Student: What stands out at this site is an arginine flanked by two cysteines, in a loop of a PAAR domain-containing protein from Pseudomonadota.

The target sequence is: MATRYYITLGASTTAGGTVTSASSLLALDGVKVALEGDQVSCPVCGTTGIIGLDGPRLPARHDGRQYALDGDLCLCRCDPPPRLVAVQHLCGQ

The starting nanobody, numbered sequentially rather than by an antibody scheme, is: QVQLVESGGGLVQVGGSLRLSCVVSGSVSSSNILGWYRQAPGKRREMVADIWFDGRADYAGSVKGRFTISRDNAKKTSYLQMNNVKPEDTGVYYCRLIITESYWGQGTQVTVSS

Folding the sequences together gives this model.
């Protein structure tokens, strides 16, 4: 099974953005895992994006929101939206 | 295929109101942005309003306080309520859907007359 690693607070995007919130209760080495709907900065378009999901994943949820994974979207005004890049490669789905 | 169909455009008097609708058809991720853009003759297409799947909205400064974007996720529809319209609001209004890429509608004309 190919692993898609969890996105944590402070992770980057392919456009140089940064995950700025992480609303789950899961932490990896003291850094919280982000969820769908968490905030992401984008320096290219200047809008504050939110995490959107792309691709299949396990149905686990926190407060009705699924966990963010490597390759998920920064939904900002960029076309196409940038992709999230995991900064840890120990835990995923 | 993903398609976006705008409706509700037409002639409106200065100070009047008009409501635009955009229906999205086809299979699309629920994690998306719906938006409205406009283009007047001889001008660039400009952002009017965006609404994220969680309901957060953002507006161009020129329409803030006069226009309201909303969405109904169950109907896959976005709405643009245009109030207190001005001559500079005249143009073709386009619906935009952002997911892994952007999709655009064909546009609906809004003409503000005195």
């Amino acid at each position: 099974m190919a692993t898609r690693y969890y996105i944590t607070l402070g992770a980057s995007t392919t456009a140089g953005g940064t995950v700025t919130s992480a609303s789950s209760l899961l932490a990896l080495d003291g850094v919280k895992v982000a969820l769908e709907g968490d905030q992401v900065s984008c320096p290219v378009c200047g809008t504050t994006g939110i995490i959107g999901l792309d691709g299949p994943r396990l149905p686990a949820r926190h407060d009705g929101r699924q966990y963010a994974l490597d390759g998920d979207l920064c939904l900002c005004r960029c076309d196409p939206p940038p992709r999230l890049v995991a900064v840890q490669h120990l835990c995923g789905q | 295929q993903v398609q976006l169909v705008e409706s509700g455009g037409g002639l409106v008097q200065v100070g009047g109101s008009l409501r635009l609708s955009c229906v999205v058809s086809g299979s699309v991720s629920s994690s998306n942005i719906l938006g409205w853009y406009r283009q007047a003759p001889g001008k660039r297409r400009e952002m009017v309003a965006d609404i994220w799947f969680d309901g957060r909205a953002d507006y161009a400064g020129s329409v803030k306080g006069r226009f309201t974007i909303s969405r109904d996720n169950a109907k896959k529809t976005s709405y643009l309520q245009m109030n207190n319209v001005k001559p500079e609001d005249t143009g073709v209004y386009y619906c935009r859907l952002i997911i892994t890429e952007s999709y655009w509608g064909q546009g609906t004309q809004v003409t503000v007359s005195s």

How does it meet that arginine?

Tutor: Binder D50 and D58 form salt bridges with it, target R77. Nearby, binder R96 pairs with target D79, while binder I33, W52 and F53 cover a patch around target I50 and L75. All structures and binding outcomes here are computational predictions, presumably reasonable guesses but not measured results.

Student: What comes of S31->Y in CDR1, W52->F in CDR2 and S102->D in CDR3?

Tutor: The modelled interaction gets stronger, making this the running best. The binder repositions. Y31 trades serine's hydrogen bonds for contact with target E36, G37 and R65, and F52 lies against T47 and T48, where tryptophan met I50 and L75. D102 loses its hydrogen bonds to target D79 and faces it acid to acid, while binder R96 now hydrogen-bonds to R77's backbone. The broader tyrosine may help, but no mutation is isolated.

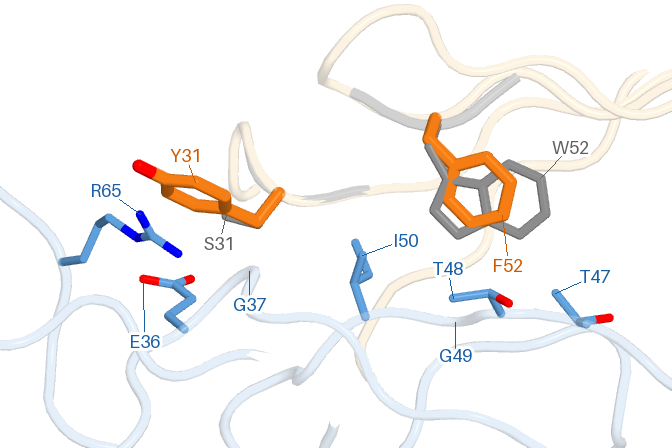
S31->Y and W52->F near target E36, G37, T47, T48 and R65, with the old binder laid onto the new pose, old side chains gray, new ones orange and target residues blue. Throughout, dashed lines are the polar contacts of just the one model drawn; the discussion ignores those that don't recur across predictions.

Student: And I99->T in CDR3?

Tutor: Predicted affinity rises, and T99 is carried forward. Both residues only graze target L75, though binder F52 gains contact with I50. A smaller, more polar side chain may suit this marginal position, but the contacts explain little.

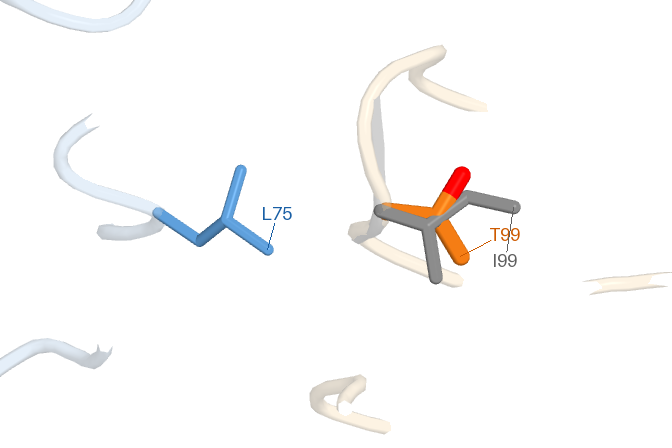
I99->T beside target L75.

Student: What about reversing a CDR3 charge with R96->E?

Tutor: It ranks far worse. Glutamate makes a salt bridge with target R77, but arginine's backbone hydrogen bond goes, as do the contacts of binder M47 with R77 and I33 with I50. The charge pair apparently cannot replace that arrangement.

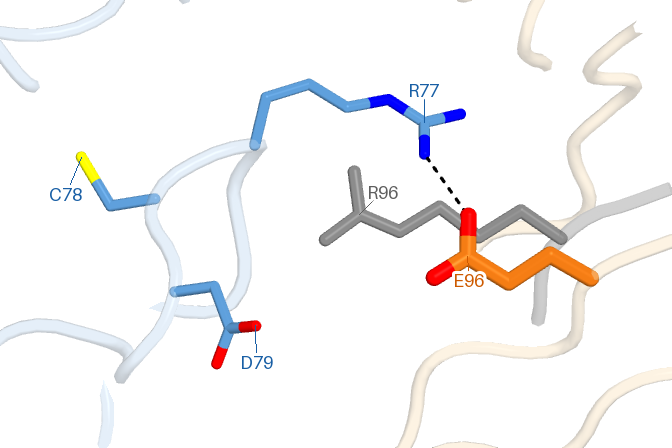
R96->E beside target R77, C78 and D79.

Student: How do Y31->Q, R96->G and CDR3's T100->S fare?

Tutor: They underperform badly in silico, and the model cannot place the binder reliably. The ring against target E36 and the arginine reaching R77 both disappear, and position 100, which met L53 and L73, shrinks. Any of these could contribute.

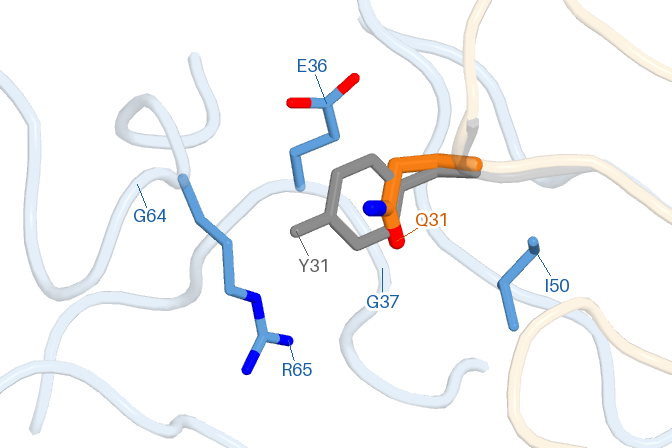
Y31->Q near target E36, G37 and R65, with the mutant laid onto the earlier pose.

Student: What does Y31->S do alone?

Tutor: Predicted affinity falls sharply. Serine still touches target E36 but misses G37 and R65. Glycine has no side chain, so a flat ring can settle close to it, and that coverage is probably why tyrosine matters on this background.

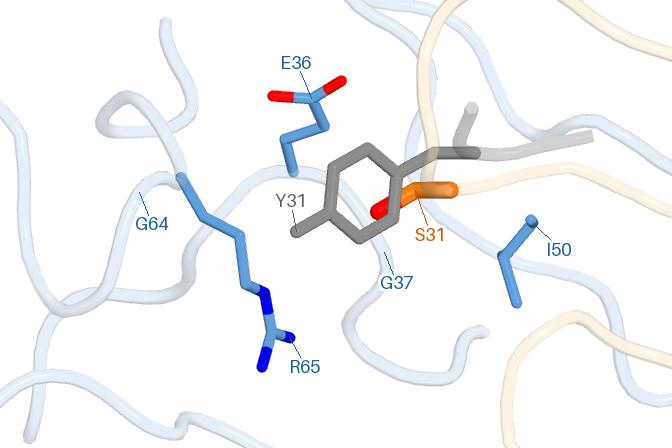
Y31->S near target E36, G37 and R65.

Student: And R96->Q?

Tutor: The modelled interaction gets much weaker. Glutamine finds no lasting partner, and the M47 and I33 contacts vanish as they do with glutamate, although binder D58 gains a salt bridge to target R77. Both replacements suggest that arginine's reach to the backbone, perhaps with its charge, helps seat the binder.

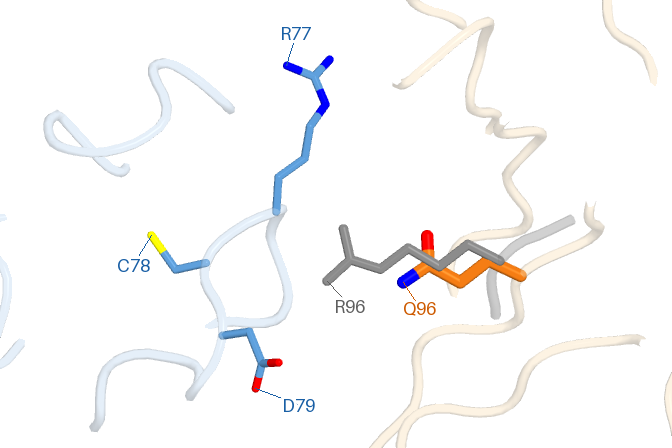
R96->Q beside target R77, C78 and D79.

Student: What happens with S29->N in CDR1, A57->T in CDR2 and T100->A?

Tutor: This mutant outperforms the running best in silico and takes its place. N29 keeps serine's hydrogen bond to target E36, and position 57 stays off the interface. A100 gives up threonine's hydrogen bond to L53's backbone and only brushes L53, L73 and L75. These contacts do not account for the gain.

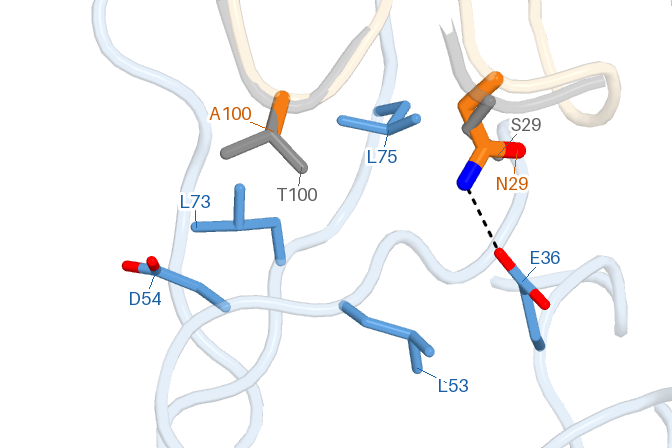
T100->A and S29->N near target E36, L53, L73 and L75.

Student: How about I33->T in CDR1, R56->Q in CDR2 and D102->R?

Tutor: They are predicted to destabilize the complex greatly. R102 replaces the acid facing target D79 and hydrogen-bonds to the backbone of C76 and C78, but binder R96 loses R77. T33 scarcely reaches I50, where isoleucine covered I50 and L75, and Q56 leaves T48 for Q39. The new polar bonds seem a poor exchange.

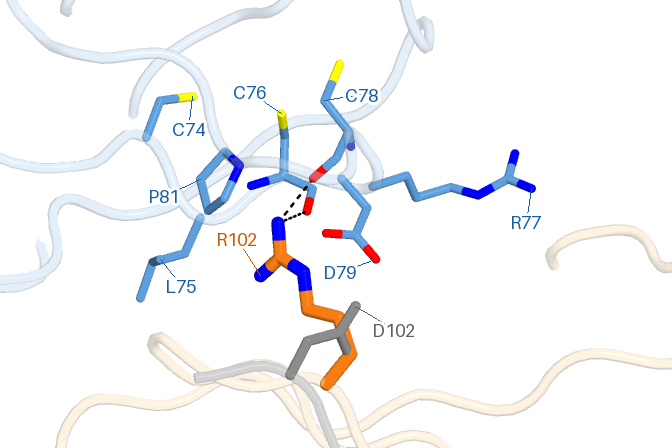
D102->R near target C76, R77, C78 and D79.

Student: What of CDR2's F53->I, with R96->F and D102->T?

Tutor: The mutant ranks much worse, with no trustworthy binding geometry. It removes the ring lying on target G37 and I50, along with the acid near D79. Phenylalanine also cannot donate R96's hydrogen bond, a plausible culprit given the single mutations there.

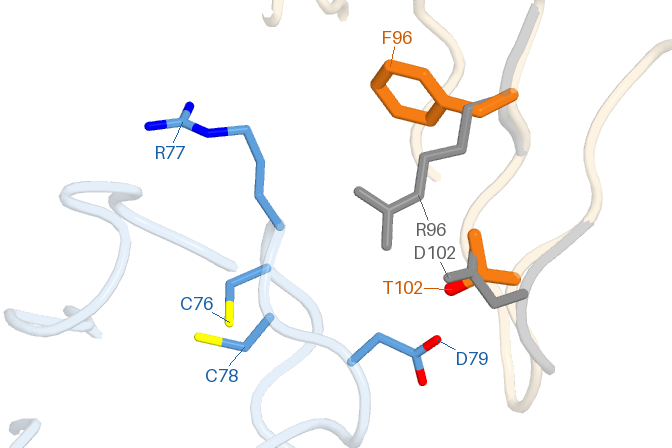
R96->F and D102->T near target R77 and D79, with the mutant laid onto the earlier pose.

Student: And Y31->T, T99->S and A100->S?

Tutor: Predicted affinity falls steeply. T31 hydrogen-bonds to target E36 but abandons G37 and R65, and binder F52 loses T47. The two serines make the same faint contacts as their predecessors. Since Y31->S behaves similarly, the missing ring is the likeliest cause.

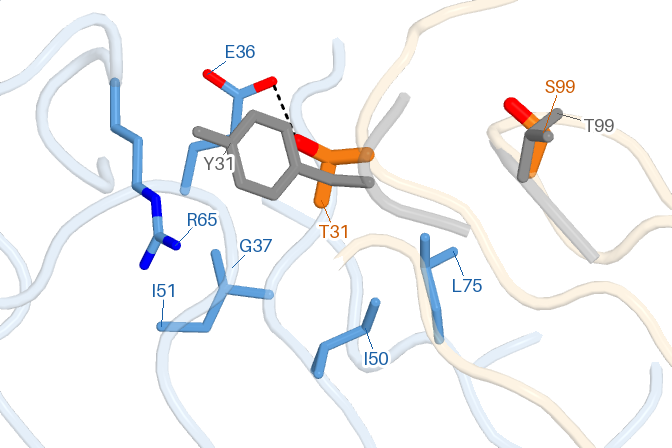
Y31->T and T99->S near target E36, G37, R65 and L75.

Student: What does N29->R do?

Tutor: It ranks about the same, so N29 stays. The hydrogen bond to target E36 becomes a salt bridge, but the arginine also approaches the positive target R61. Attraction and repulsion may cancel.

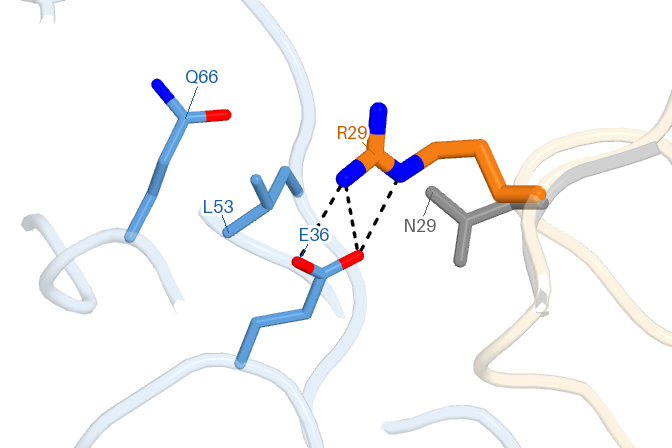
N29->R near target E36, L53 and Q66.

Student: How do R56->E, R96->E and A100->H turn out?

Tutor: The modelled interaction gets far weaker. H100 adds contact with target G52 and L75 and a hydrogen bond to L53's backbone, and E96 pairs with R77. However, E56 swaps T48 for Q39, and binder N29 loses E36, Y31 loses G37 and I33 loses L75. R96->E is costly even alone, so histidine's own effect is unknown.

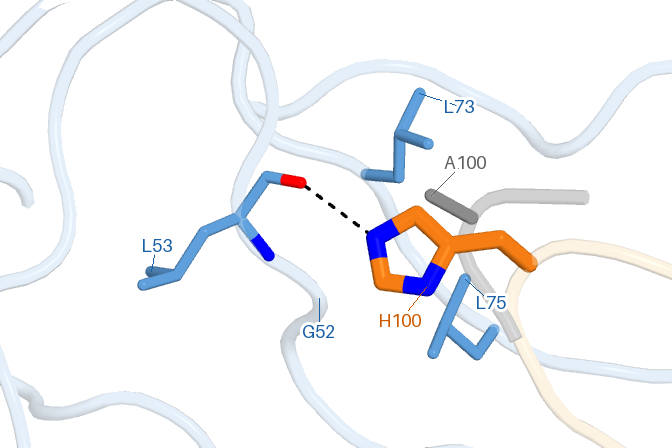
A100->H near target G52, L53, L73 and L75.

Student: Suppose we take Y31->K, CDR2's D50->T and R56->H?

Tutor: That underperforms severely in silico, leaving the binder's placement uncertain. Lysine could complement target E36 but lacks a ring and might repel R65. Threonine cannot keep D50's salt bridge to R77, and histidine may fall short of T48. Their shares cannot be separated.

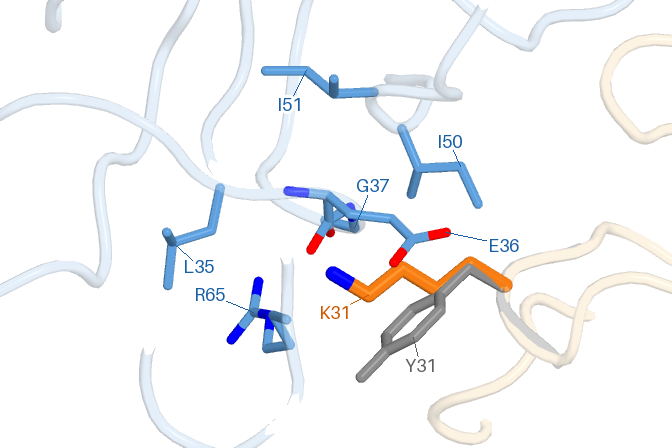
Y31->K near target E36, G37 and R65, with the mutant laid onto the earlier pose.

Student: What about I33->Y, R56->Y and T99->W?

Tutor: This ranks far worse, and no dependable arrangement emerges. Bulky rings replace the residues that covered target I50 and L75, bonded to T48 and skimmed L75. Crowding is conceivable, but there are no reliable contacts to confirm it.

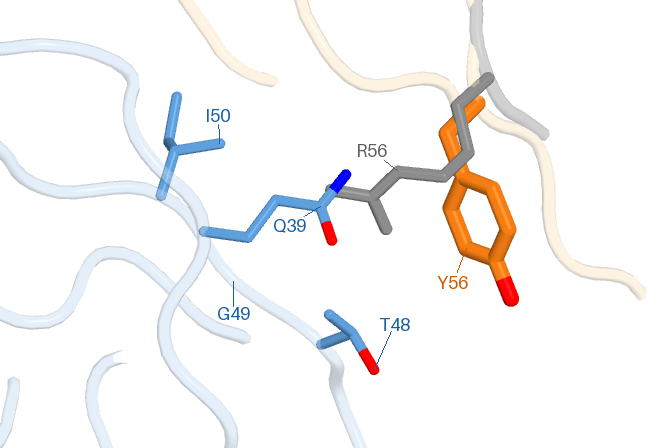
R56->Y near target Q39, T48 and I50, with the mutant laid onto the earlier pose.

Student: And Y31->F, F52->R and R96->S?

Tutor: Predicted affinity falls a long way. The binder shifts, and R52 takes over the hydrogen bond to target T48's backbone while binder R56 loses it. F31 keeps E36 and R65 but not G37, and S96 no longer reaches R77. Losing R96 could suffice, so this says little about tyrosine's hydroxyl.

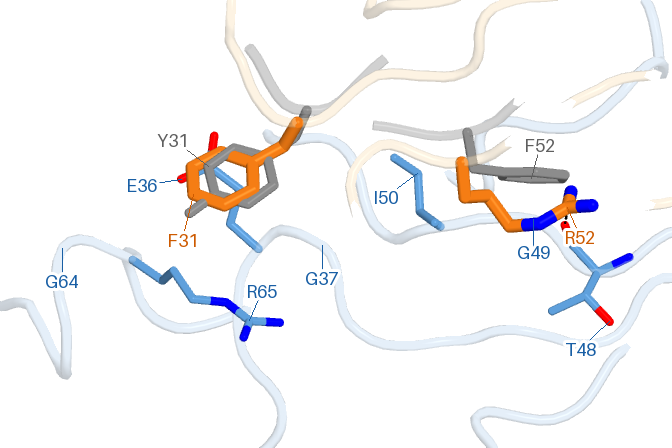
Y31->F and F52->R near target E36, G37, T48, I50 and R65.

Student: What follows from N32->E in CDR1, with F52->Q and D58->E in CDR2?

Tutor: They are predicted to destabilize the complex markedly. Q52 and E58 both hydrogen-bond to target T48's backbone, and E58 turns a faint contact with R77 into a salt bridge. Position 32 still only skims I50. Yet the ring against T47 and T48 is gone and binder I33 loses L75, so nonpolar coverage may matter more than the added bonds.

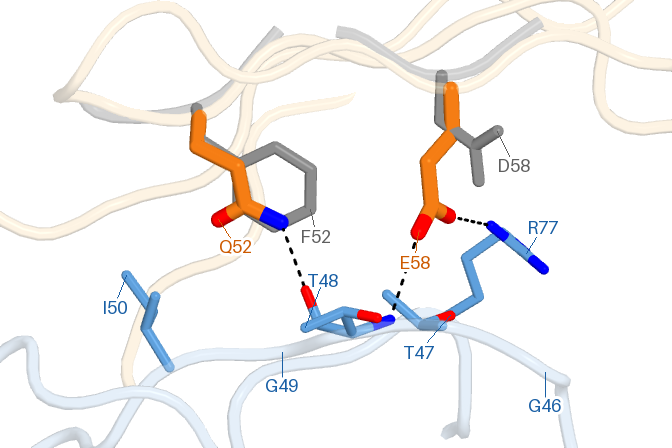
F52->Q and D58->E near target T47, T48 and R77.

Student: How about N32->D, R56->K and R96->F?

Tutor: The mutant underperforms heavily in silico, and the model settles on no convincing complex. Position 32 had little contact to lose. Lysine keeps the charge at 56 but may not reproduce the bond to target T48, and phenylalanine cannot make the one to R77.

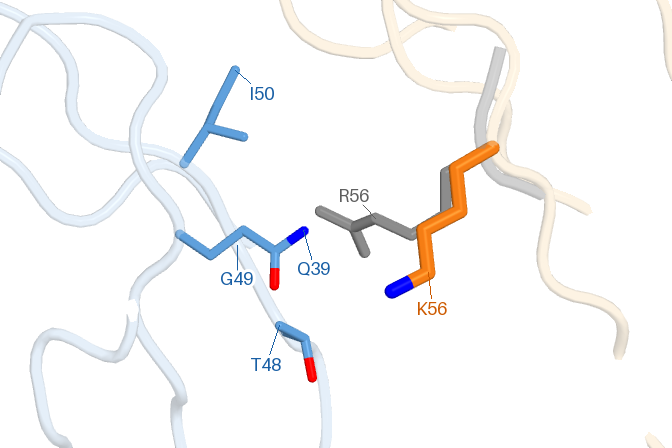
R56->K near target Q39, T48 and I50, with the mutant laid onto the earlier pose.

Student: And N32->Y, F52->Q and F53->Y?

Tutor: The modelled interaction gets much weaker. Y53 keeps target G37 and I50 and adds a hydrogen bond to G37's backbone, while Y32 remains peripheral. Q52 again exchanges ring contact for a bond to T48, and binder I33 loses I50. F52->Q is a recurring suspect, though never isolated.

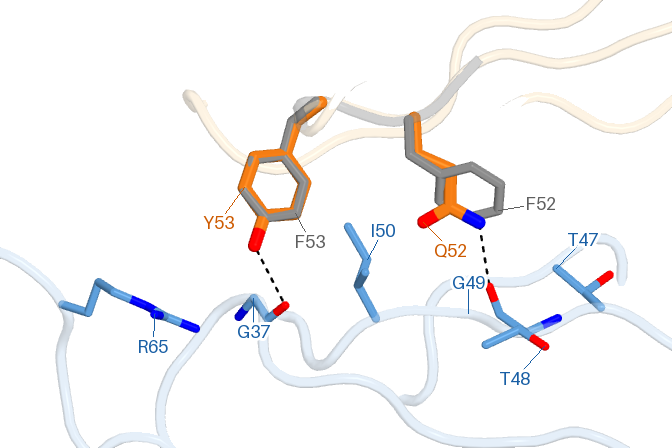
F52->Q and F53->Y near target G37, T47, T48 and I50.

Student: What does I98->L do in CDR3?

Tutor: Predicted affinity falls sharply. Leucine still rests against target L75, but binder R96 loses R77, and F52 trades T47 for G49. Isoleucine branches closer to the backbone, and that shape may keep its neighbours in position.

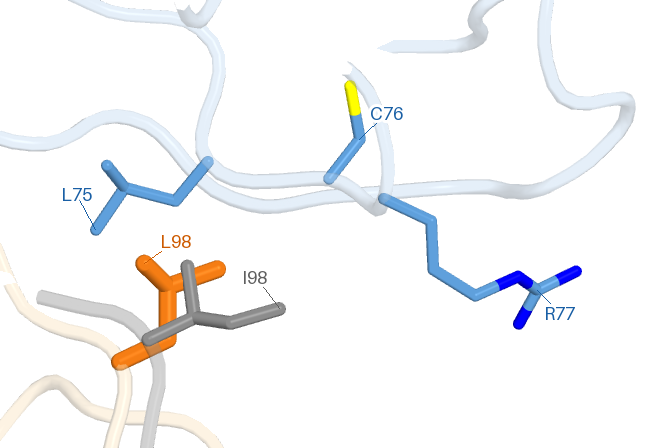
I98->L beside target L75, C76 and R77.

Student: Which design comes out best overall?

Tutor: The one carrying S29->N, S31->Y, W52->F, A57->T, I99->T, T100->A and S102->D. It ranks far better than the start, with a confidently predicted interface.

Its sequence is: QVQLVESGGGLVQVGGSLRLSCVVSGSVNSYNILGWYRQAPGKRREMVADIFFDGRTDYAGSVKGRFTISRDNAKKTSYLQMNNVKPEDTGVYYCRLITAEDYWGQGTQVTVSS

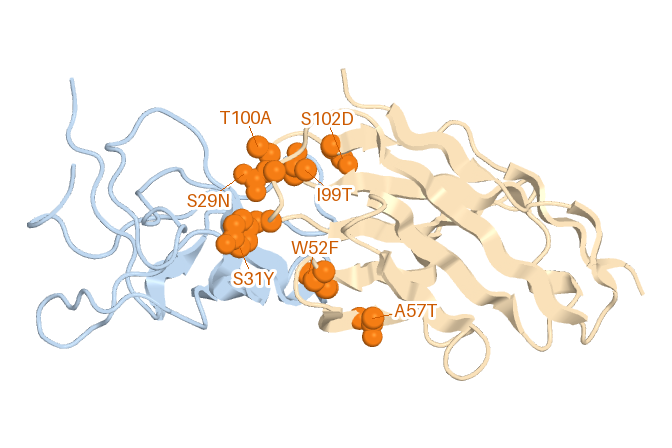
The final complex, with the target pale blue, the binder pale orange and side chains that differ from the start as orange spheres.

Student: So what does this target want from a binder?

Tutor: The predictions favor tyrosine at binder 31 across target E36, G37 and R65, arginine at 96 reaching R77's backbone, and isoleucine at 98 against L75. Single mutations support all three.

With evidence only from combined mutations, they also favor keeping nonpolar I33 on target I50 and L75, the rings of F52 on T47 and T48 and F53 on G37 and I50, R56 bonded to T48's backbone, and acidic D50 paired with R77. At the margins, position 29 accepts asparagine or arginine toward E36, and threonine is preferred to isoleucine at 99.

The predictions argue against shrinking Y31, replacing R96, assuming that leucine can stand in for isoleucine, or giving up these contacts for an extra salt bridge or hydrogen bond.